Scientist: The target is a nuclear transport factor 2 family protein from Gammaproteobacteria: MSCDTPAPLRRALASTSVPGDPLMTNIDEQGVRATLQLYLDGAREGDVDKVRRSFHPQARMSGFLQGQSLVGGPEPYYEAVTNAPPPAKSGEPYQAEITHLAVAERVASATLVESSYLGMHFTTFFHLLKIGGNWQIISKTFMHHQ

The starting design is a 90-residue minibinder: NKKKFKKKVKKLIKKLRKFLKGPEGKNLSKSELVKFLVRNVKKLLKEAEDVPDPSPPPSDDDDDDVAFVFRVLFILLIQLFFYLEARFEQ

Computed backbone of the complex, before any changes:
């Protein structure tokens, strides 16, 4: 083995990372965007079922709201969506943009910038997993800009 | 226990929502409504072991009281339920 080990070089060449099929990469980016769009539609409309479906059941949600650190899961957000009137009814020009999206096979990260969500402005970092062909938010880390 | 406390919070939220949609709630000024909401949240937080008062300062000049109330209620619900979750996950 020590004298004659060209196998690591051969395996490295055989396992050389080649960018994924552009069609498969496009499909996965569309999947991540579809999950984030489901999240945004639910948030805008006050449809907690859409919001909940965008998250993994064991997802975490943490961040800063009015300067207060909040660490936990998304259940508090589900309760707020369920029980508070939504942005669609406030008359405010709520806007959201995905400013960064990266897919690495079955994991992804995305950055969402929101303006005028009930008059509030946020930057949110998402991490997502592809499980059983579906993209699900596993982590939401948000910053309320005061 | 946390299931009992969570039911209390949901009942309070329903009560506040009905109040906000009713004639009395629609006639309150922004500052009066914020005081009312903060008072109710403060009572609930006190039952959960004397947390500091989270009240925001009132805004004097908001001609869209409904939009402001939506924001205050959303913030309160988020903060309440995160507090509830942190309280009962330890």
């Amino acid at each position: 083995m020590s004298c004659d080990t060209p196998a690591p070089l051969r395996r490295a060449l055989a396992s050389t990372s080649v960018p994924g099929d552009p069609l498969m990469t496009n499909i996965d980016e569309q999947g991540v965007r579809a999950t984030l769009q489901l999240y945004l539609d639910g948030a805008r409309e006050g449809d907690v079922d859409k919001v909940r479906r965008s998250f993994h059941p064991q997802a975490r949600m943490s961040g800063f709201l009015q300067g207060q650190s909040l660490v936990g899961g998304p259940e508090p957000y589900y309760e707020a969506v369920t029980n508070a009137p939504p942005p669609a009814k406030s008359g405010e020009p709520y806007q959201a943009e995905i400013t960064h999206l990266a897919v690495a096979e079955r994991v992804a990260s995305a950055t969402l910038v929101e303006s005028s969500y009930l008059g509030m402005h946020f930057t949110t970092f998402f991490h997502l997993l592809k499980i059983g062909g579906n993209w699900q938010i596993i982590s939401k880390t948000f910053m309320h800009h005061q | 226990n946390k299931k009992k406390f969570k039911k209390k919070v949901k009942k309070l939220i329903k009560k506040l929502r009905k109040f906000l949609k009713g004639p009395e709630g629609k006639n309150l000024s922004k500052s009066e409504l914020v005081k009312f909401l903060v008072r109710n949240v403060k009572k609930l937080l006190k039952e959960a072991e004397d947390v500091p008062d989270p009240s925001p300062p009132p805004s004097d000049d908001d001609d869209d009281d409904v939009a402001f109330v939506f924001r205050v209620l959303f913030i309160l619900l988020i903060q309440l339920f995160f507090y509830l979750e942190a309280r009962f996950e330890q």

Where do they meet?

Colleague: The structures and the effects of mutations are all inferred from a computer model, not measured. The binder's fourth helix lies across a largely hydrophobic patch that includes target L65, L70, P76, Y77, A80, L118 and M120. Polar target residues such as Q66, Q68, E79 and N83 also line the site.

Scientist: What does F70A/I78L do?

Colleague: Binder F70 starts against target P85, K89 and S90, and binder I78 against target L65, Y77 and A80. The variant is a large predicted gain and becomes the parent, the design that further mutations build on. The alanine keeps only target P85, while the leucine adds target L70 and P76. Leucine branches farther from the backbone and may fit the patch better, though either mutation could be responsible. The gain comes even as binder R71 loses a hydrogen bond to the target L118 backbone.

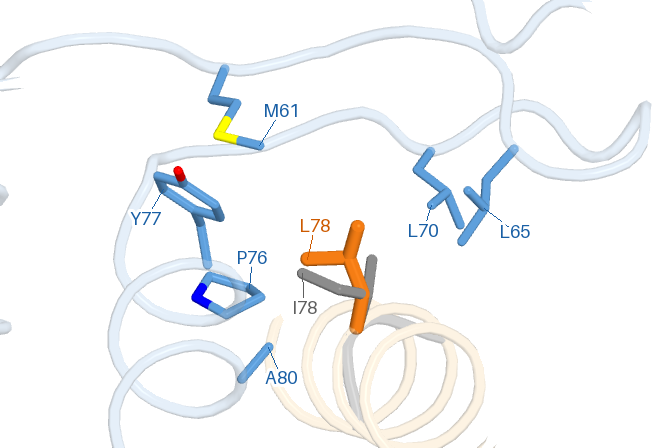
Binder I78L, with the old side chain gray, the new one orange, and target residues including L65, L70, P76 and Y77 blue. Throughout, dashed lines are the polar contacts of just the one model drawn; the description keeps to bonds found in a majority of the models.

Scientist: And L45M/F82V?

Colleague: Binder L45, in the third helix, touches target P85, and binder F82 spans target M61, L70, V71, G72 and P76. This is a predicted loss, so the parent stays. Methionine preserves the proline contact, but valine reaches only target L70 and P76, suggesting it is too small to replace the ring.

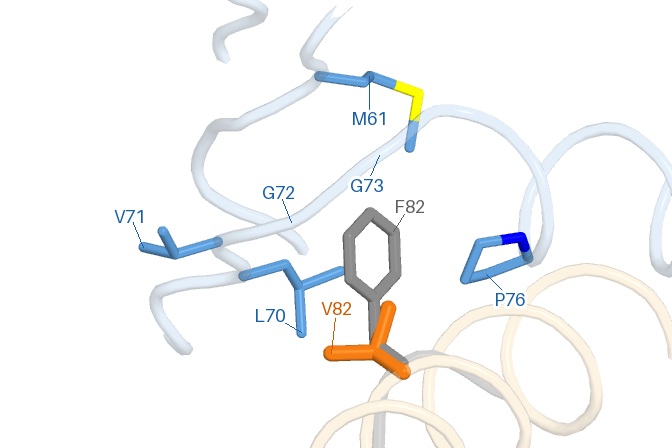
Binder F82V beside target M61, L70, V71 and P76.

Scientist: What about V41N/D63S/L77H/F82V?

Colleague: Binder V41 touches target N83, binder D63 grazes target S90, and binder L77 rests on target A80, N83 and A84. The ring of binder F82 again covers the patch around target L70. By the model, the variant is far less likely to bind, and it has no reliable placement. Making two nonpolar contacts polar while shrinking a third plausibly removes too much packing.

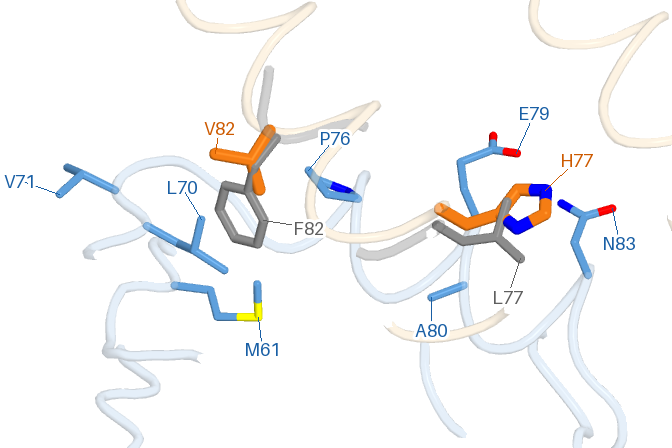
Binder F82V/L77H with target M61, L70, P76, A80 and N83.

Scientist: How does D63F/F74L/F81W/F82Y fare?

Colleague: Besides binder D63 and F82, this changes binder F74, nestled among target Y77, A80, Y117, L118 and M120, and binder F81, against target P76 and E79. The predicted loss is large, and the binding arrangement is uncertain. The replacements all offer nonpolar surface, so shape may matter as well as hydrophobicity.

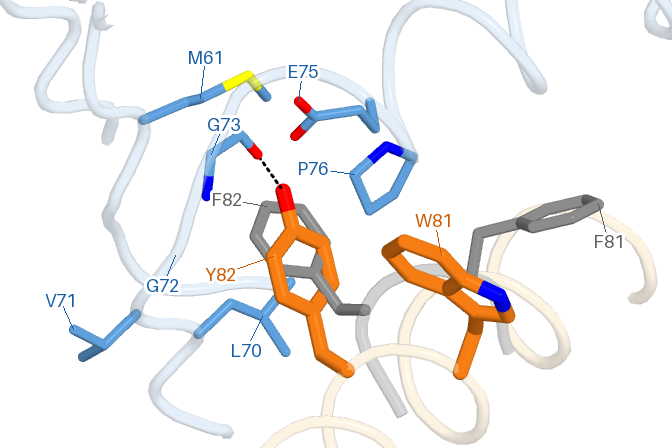
Binder F82Y/F81W near target M61, L70, E75 and P76.

Scientist: What happens with L73K/I75Y/L77E/L78A?

Colleague: Binder L73 brushes target A84 and P85, and binder I75 meets target L65, Q66 and M120. Binder L77 and L78 both contact target A80 and its surroundings. Binding becomes much less likely, by the model, with no dependable geometry. Two new charges, a bulky ring and a shortened side chain probably disrupt the helix's hydrophobic face.

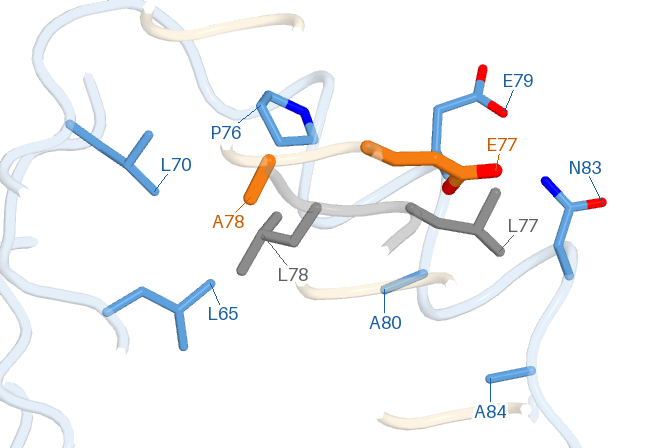
Binder L78A/L77E with target L65, L70, E79, A80 and N83.

Scientist: And V34S/A67R/L73M/Q79K?

Colleague: Binder V34 has no stable target contact, and binder L73 only a marginal one. Binder A67 touches target E92, while binder Q79 lies against target L65 and hydrogen-bonds to target Q68. A large predicted gain makes this the new parent. The arginine forms a salt bridge with target E92 and reaches target L118, the methionine settles on target A84, and the lysine hydrogen-bonds to both target Q66 and Q68. The serine makes no lasting contact, and binder R71 regains its backbone hydrogen bond. Long side chains reaching polar partners may explain the gain, but no mutation is isolated.

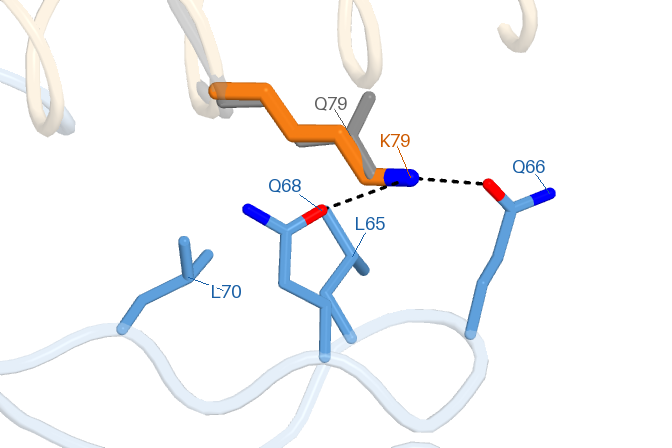
Binder Q79K beside target L65, Q66, Q68 and L70.

Scientist: From that parent, what does A70S/R71K/K79Y/E85Q do?

Colleague: Binder A70 touches target P85. Binder R71, K79 and E85 hydrogen-bond, respectively, to the target's L118 backbone, Q66 and Q68, and G73 backbone. The result is a large predicted loss. Serine keeps its contact and glutamine adds a hydrogen bond to target E75, but the lysine and tyrosine lose their predecessors' hydrogen bonds, which may outweigh that addition.

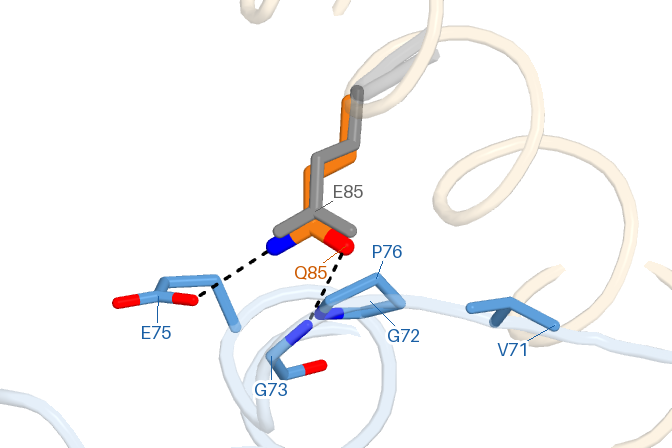
Binder E85Q with target G72, G73, E75 and P76.

Scientist: What about L77S/K79Q?

Colleague: Binder L77 covers target A80, N83 and A84, while binder K79 bonds to target Q66 and Q68. The model makes this variant far less likely to bind. Serine touches only target A80, glutamine loses the bond to target Q66, and binder V38 and K42 no longer rest on target N83. Thinner packing and fewer hydrogen bonds could both contribute.

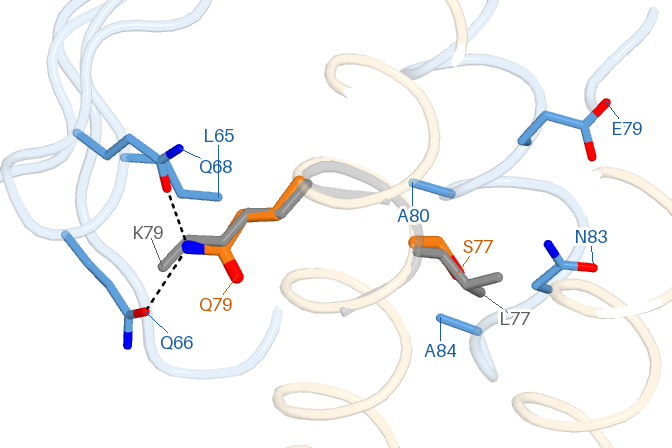
Binder K79Q/L77S among target Q66, Q68, A80, N83 and A84.

Scientist: And A70V/E85Y?

Colleague: Binder A70 sits on target P85, and binder E85 meets target P76 and the G73 backbone. Here the predicted loss is large. Valine adds contact with target L118, while tyrosine lies along target E75, P76 and E79, trading the backbone hydrogen bond for one to target E79. That trade or the added bulk may be costly, but the contacts alone don't explain the size of the loss.

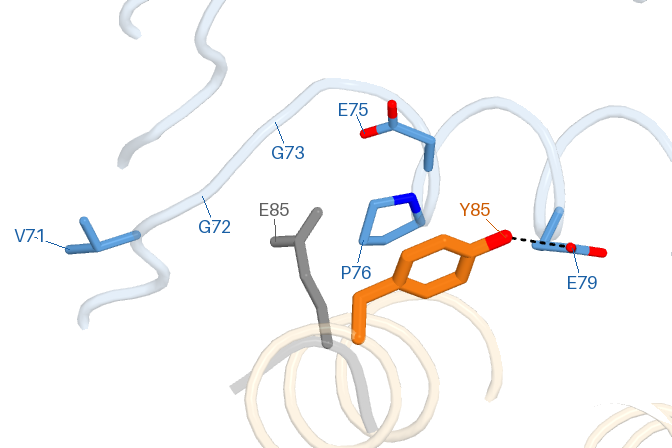
Binder E85Y near target G73, E75, P76 and E79.

Scientist: How about F74H/L78P?

Colleague: Binder F74 and L78 share target Y77 and A80 in the middle of the hydrophobic patch. Binding is far less likely, by the model, and the binder cannot be placed reliably. Histidine is smaller and more polar than phenylalanine, and proline interrupts a helix's backbone hydrogen bonding, so both packing and helix shape may suffer.

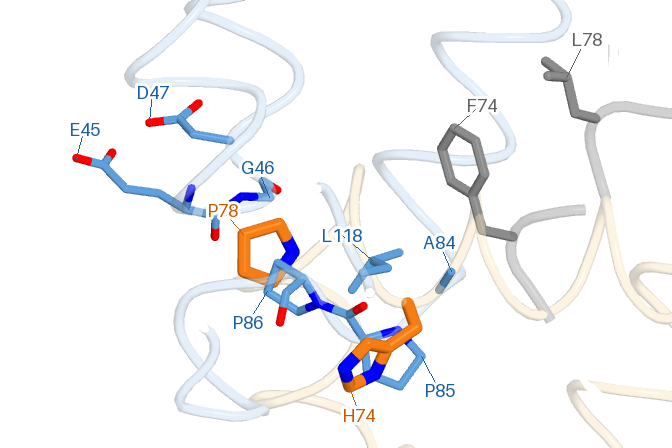
Binder F74H/L78P overlaid on the parent's pose, with target residues including A84, P85 and L118.

Scientist: What comes of K42R/L45M/R71E/F74L?

Colleague: Binder K42 hydrogen-bonds to target N83, binder L45 touches target P85, and binder R71 and F74 both contact target L118 and M120. This gives a large predicted loss, with no trustworthy contacts to inspect. Glutamate cannot donate hydrogen bonds as arginine does, and leucine lacks phenylalanine's broad face, making both plausible causes.

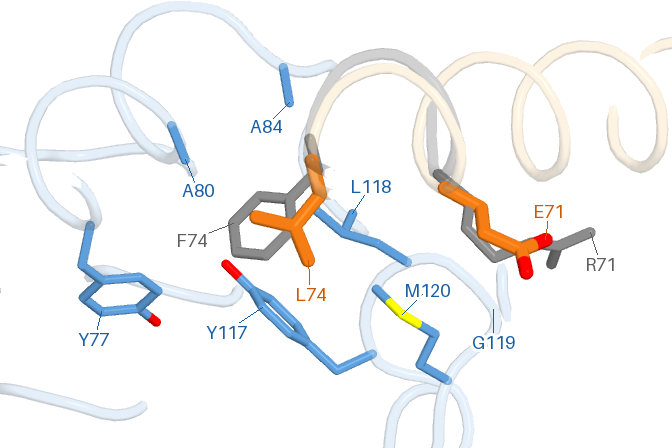
Binder F74L/R71E with target Y77, Y117, L118 and M120.

Scientist: And D50K/E85Q?

Colleague: Binder D50, in the third helix, has no persistent target contact. Binder E85 touches target P76 and bonds to the target G73 backbone. By the model, the variant is more likely to bind, and it becomes the parent. Glutamine keeps both contacts and adds a hydrogen bond to target E75, while the lysine finds no stable partner. A neutral amide probably suits that acidic neighbor better than another negative charge does, although D50K could also help through overall charge. The earlier loss involving E85Q may therefore reflect its companion mutations.

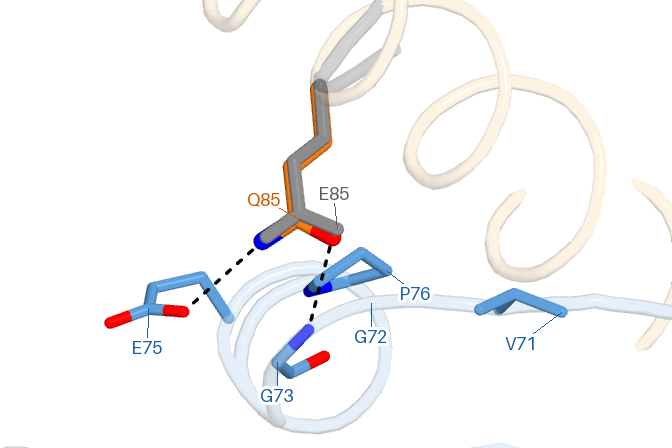
Binder E85Q beside target V71, G72, G73, E75 and P76.

Scientist: What does V38Q/R71Y/F74Y/F82V do?

Colleague: Binder V38 touches target N83, binder R71 and F74 share target L118 and M120, and binder F82 covers the area around target M61 and L70. A large predicted loss follows, leaving the placement unresolved. It fits the other losses involving F82V, though removing the arginine or adding a hydroxyl to a closely packed ring could also hurt.

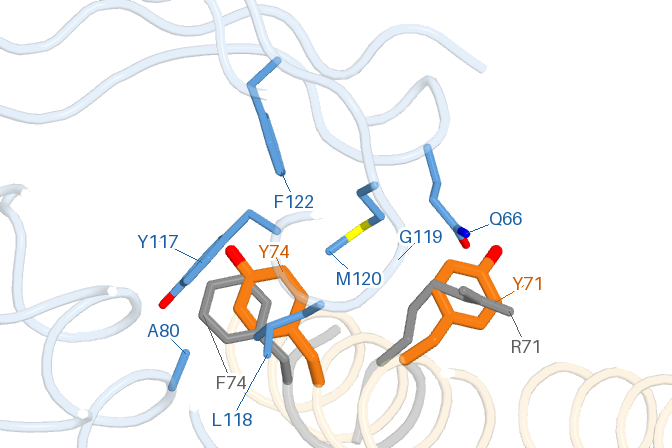
Binder F74Y/R71Y near target A80, Y117, L118 and M120.

Scientist: What about V9F/R71K?

Colleague: Binder V9, in the first helix, makes no regular contact with the target. Binder R71 lies on target L118 and M120 and bonds to the former's backbone. The variant is much less likely to bind, by the model. Lysine retains the charge and packing but again lacks the hydrogen bond, suggesting that arginine's reach and geometry matter. Still, the first variant gains despite losing that bond, and the new phenylalanine, though off the interface, might disturb the binder's fold.

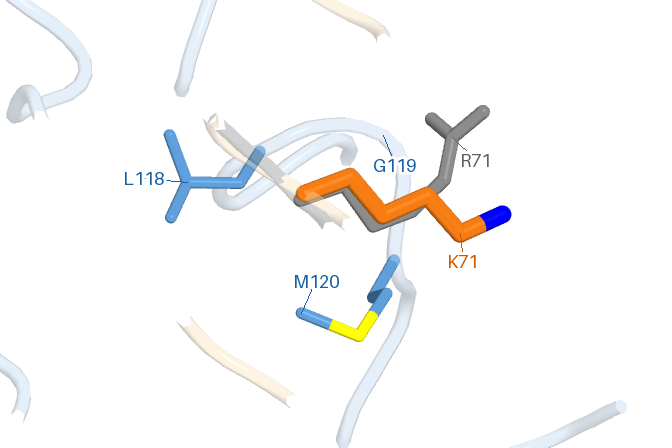
Binder R71K with target L118, G119 and M120.

Scientist: And L45I/F74D/I75Q/E89P?

Colleague: Binder L45 meets target P85, binder F74 and I75 cover hydrophobic surface around target M120, and binder E89 skims target R60. The predicted loss is large, with no convincing complex. Burying aspartate in place of an aromatic ring is probably costly, and the polar glutamine and helix-breaking proline may compound it.

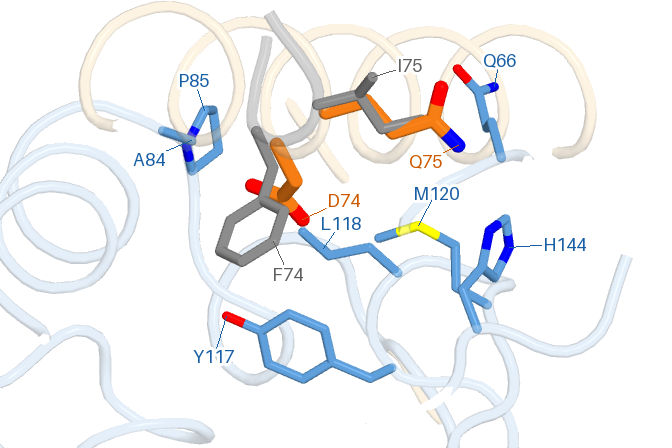
Binder F74D/I75Q overlaid on the parent's pose, with target residues including Q66, Y117, L118 and M120.

Scientist: How does D63K/L77I fare?

Colleague: Binder D63 has no consistent contact in this parent, while binder L77 rests on target A80, N83 and A84. It is a predicted loss, so the parent stays. The lysine remains unengaged, the isoleucine touches target E79 in place of A84, and binder M73 also loses target A84, though binder F74 picks it up. Isoleucine's branch near the backbone may fit this spot less well.

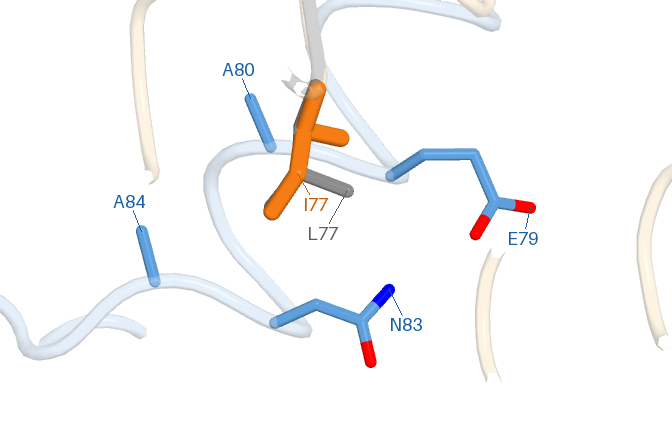
Binder L77I beside target E79, A80, N83 and A84.

Scientist: Which design is best overall?

Colleague: The one carrying F70A/I78L, V34S/A67R/L73M/Q79K and D50K/E85Q: NKKKFKKKVKKLIKKLRKFLKGPEGKNLSKSELSKFLVRNVKKLLKEAEKVPDPSPPPSDDDDDDVRFVARVMFILLLKLFFYLQARFEQ

It is a large predicted gain over the start, and its interface is modelled with confidence.

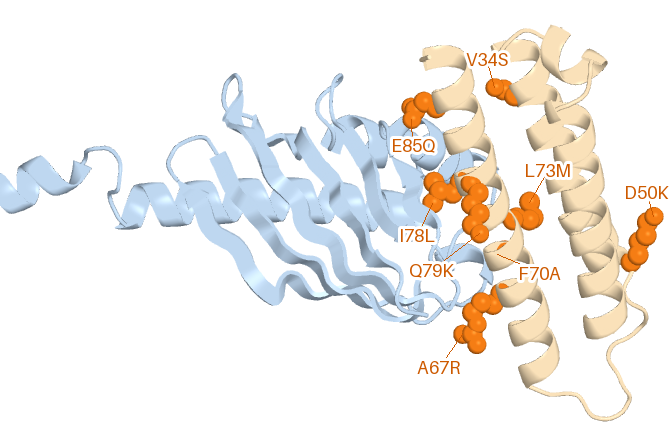
The whole final complex, with the target pale blue, the binder pale orange, and side chains that differ from the start as orange spheres.

Scientist: So what does this target want from a binder?

Colleague: The predictions favor a helix with a closely fitted hydrophobic face: aromatic rings at binder F74, F81 and F82, and aliphatic side chains at binder I75, L77 and L78. Beside them, the binder's small A70 and flexible M73 meet target P85, with third-helix support from binder V38, K42 and L45.

Around that face, they favor long polar side chains with specific partners. Binder R67 pairs with target E92, binder R71 with the target L118 backbone, binder K79 with target Q66, and binder Q85 with target E75 and the G73 backbone.

They disfavor charges, polar substitutions or proline in the hydrophobic face, shrinking binder F74 or F82, and giving up the surrounding hydrogen bonds. Even conservative swaps such as R71K and L77I appear in predicted losses. Because every variant combines mutations, each single-position preference remains an inference.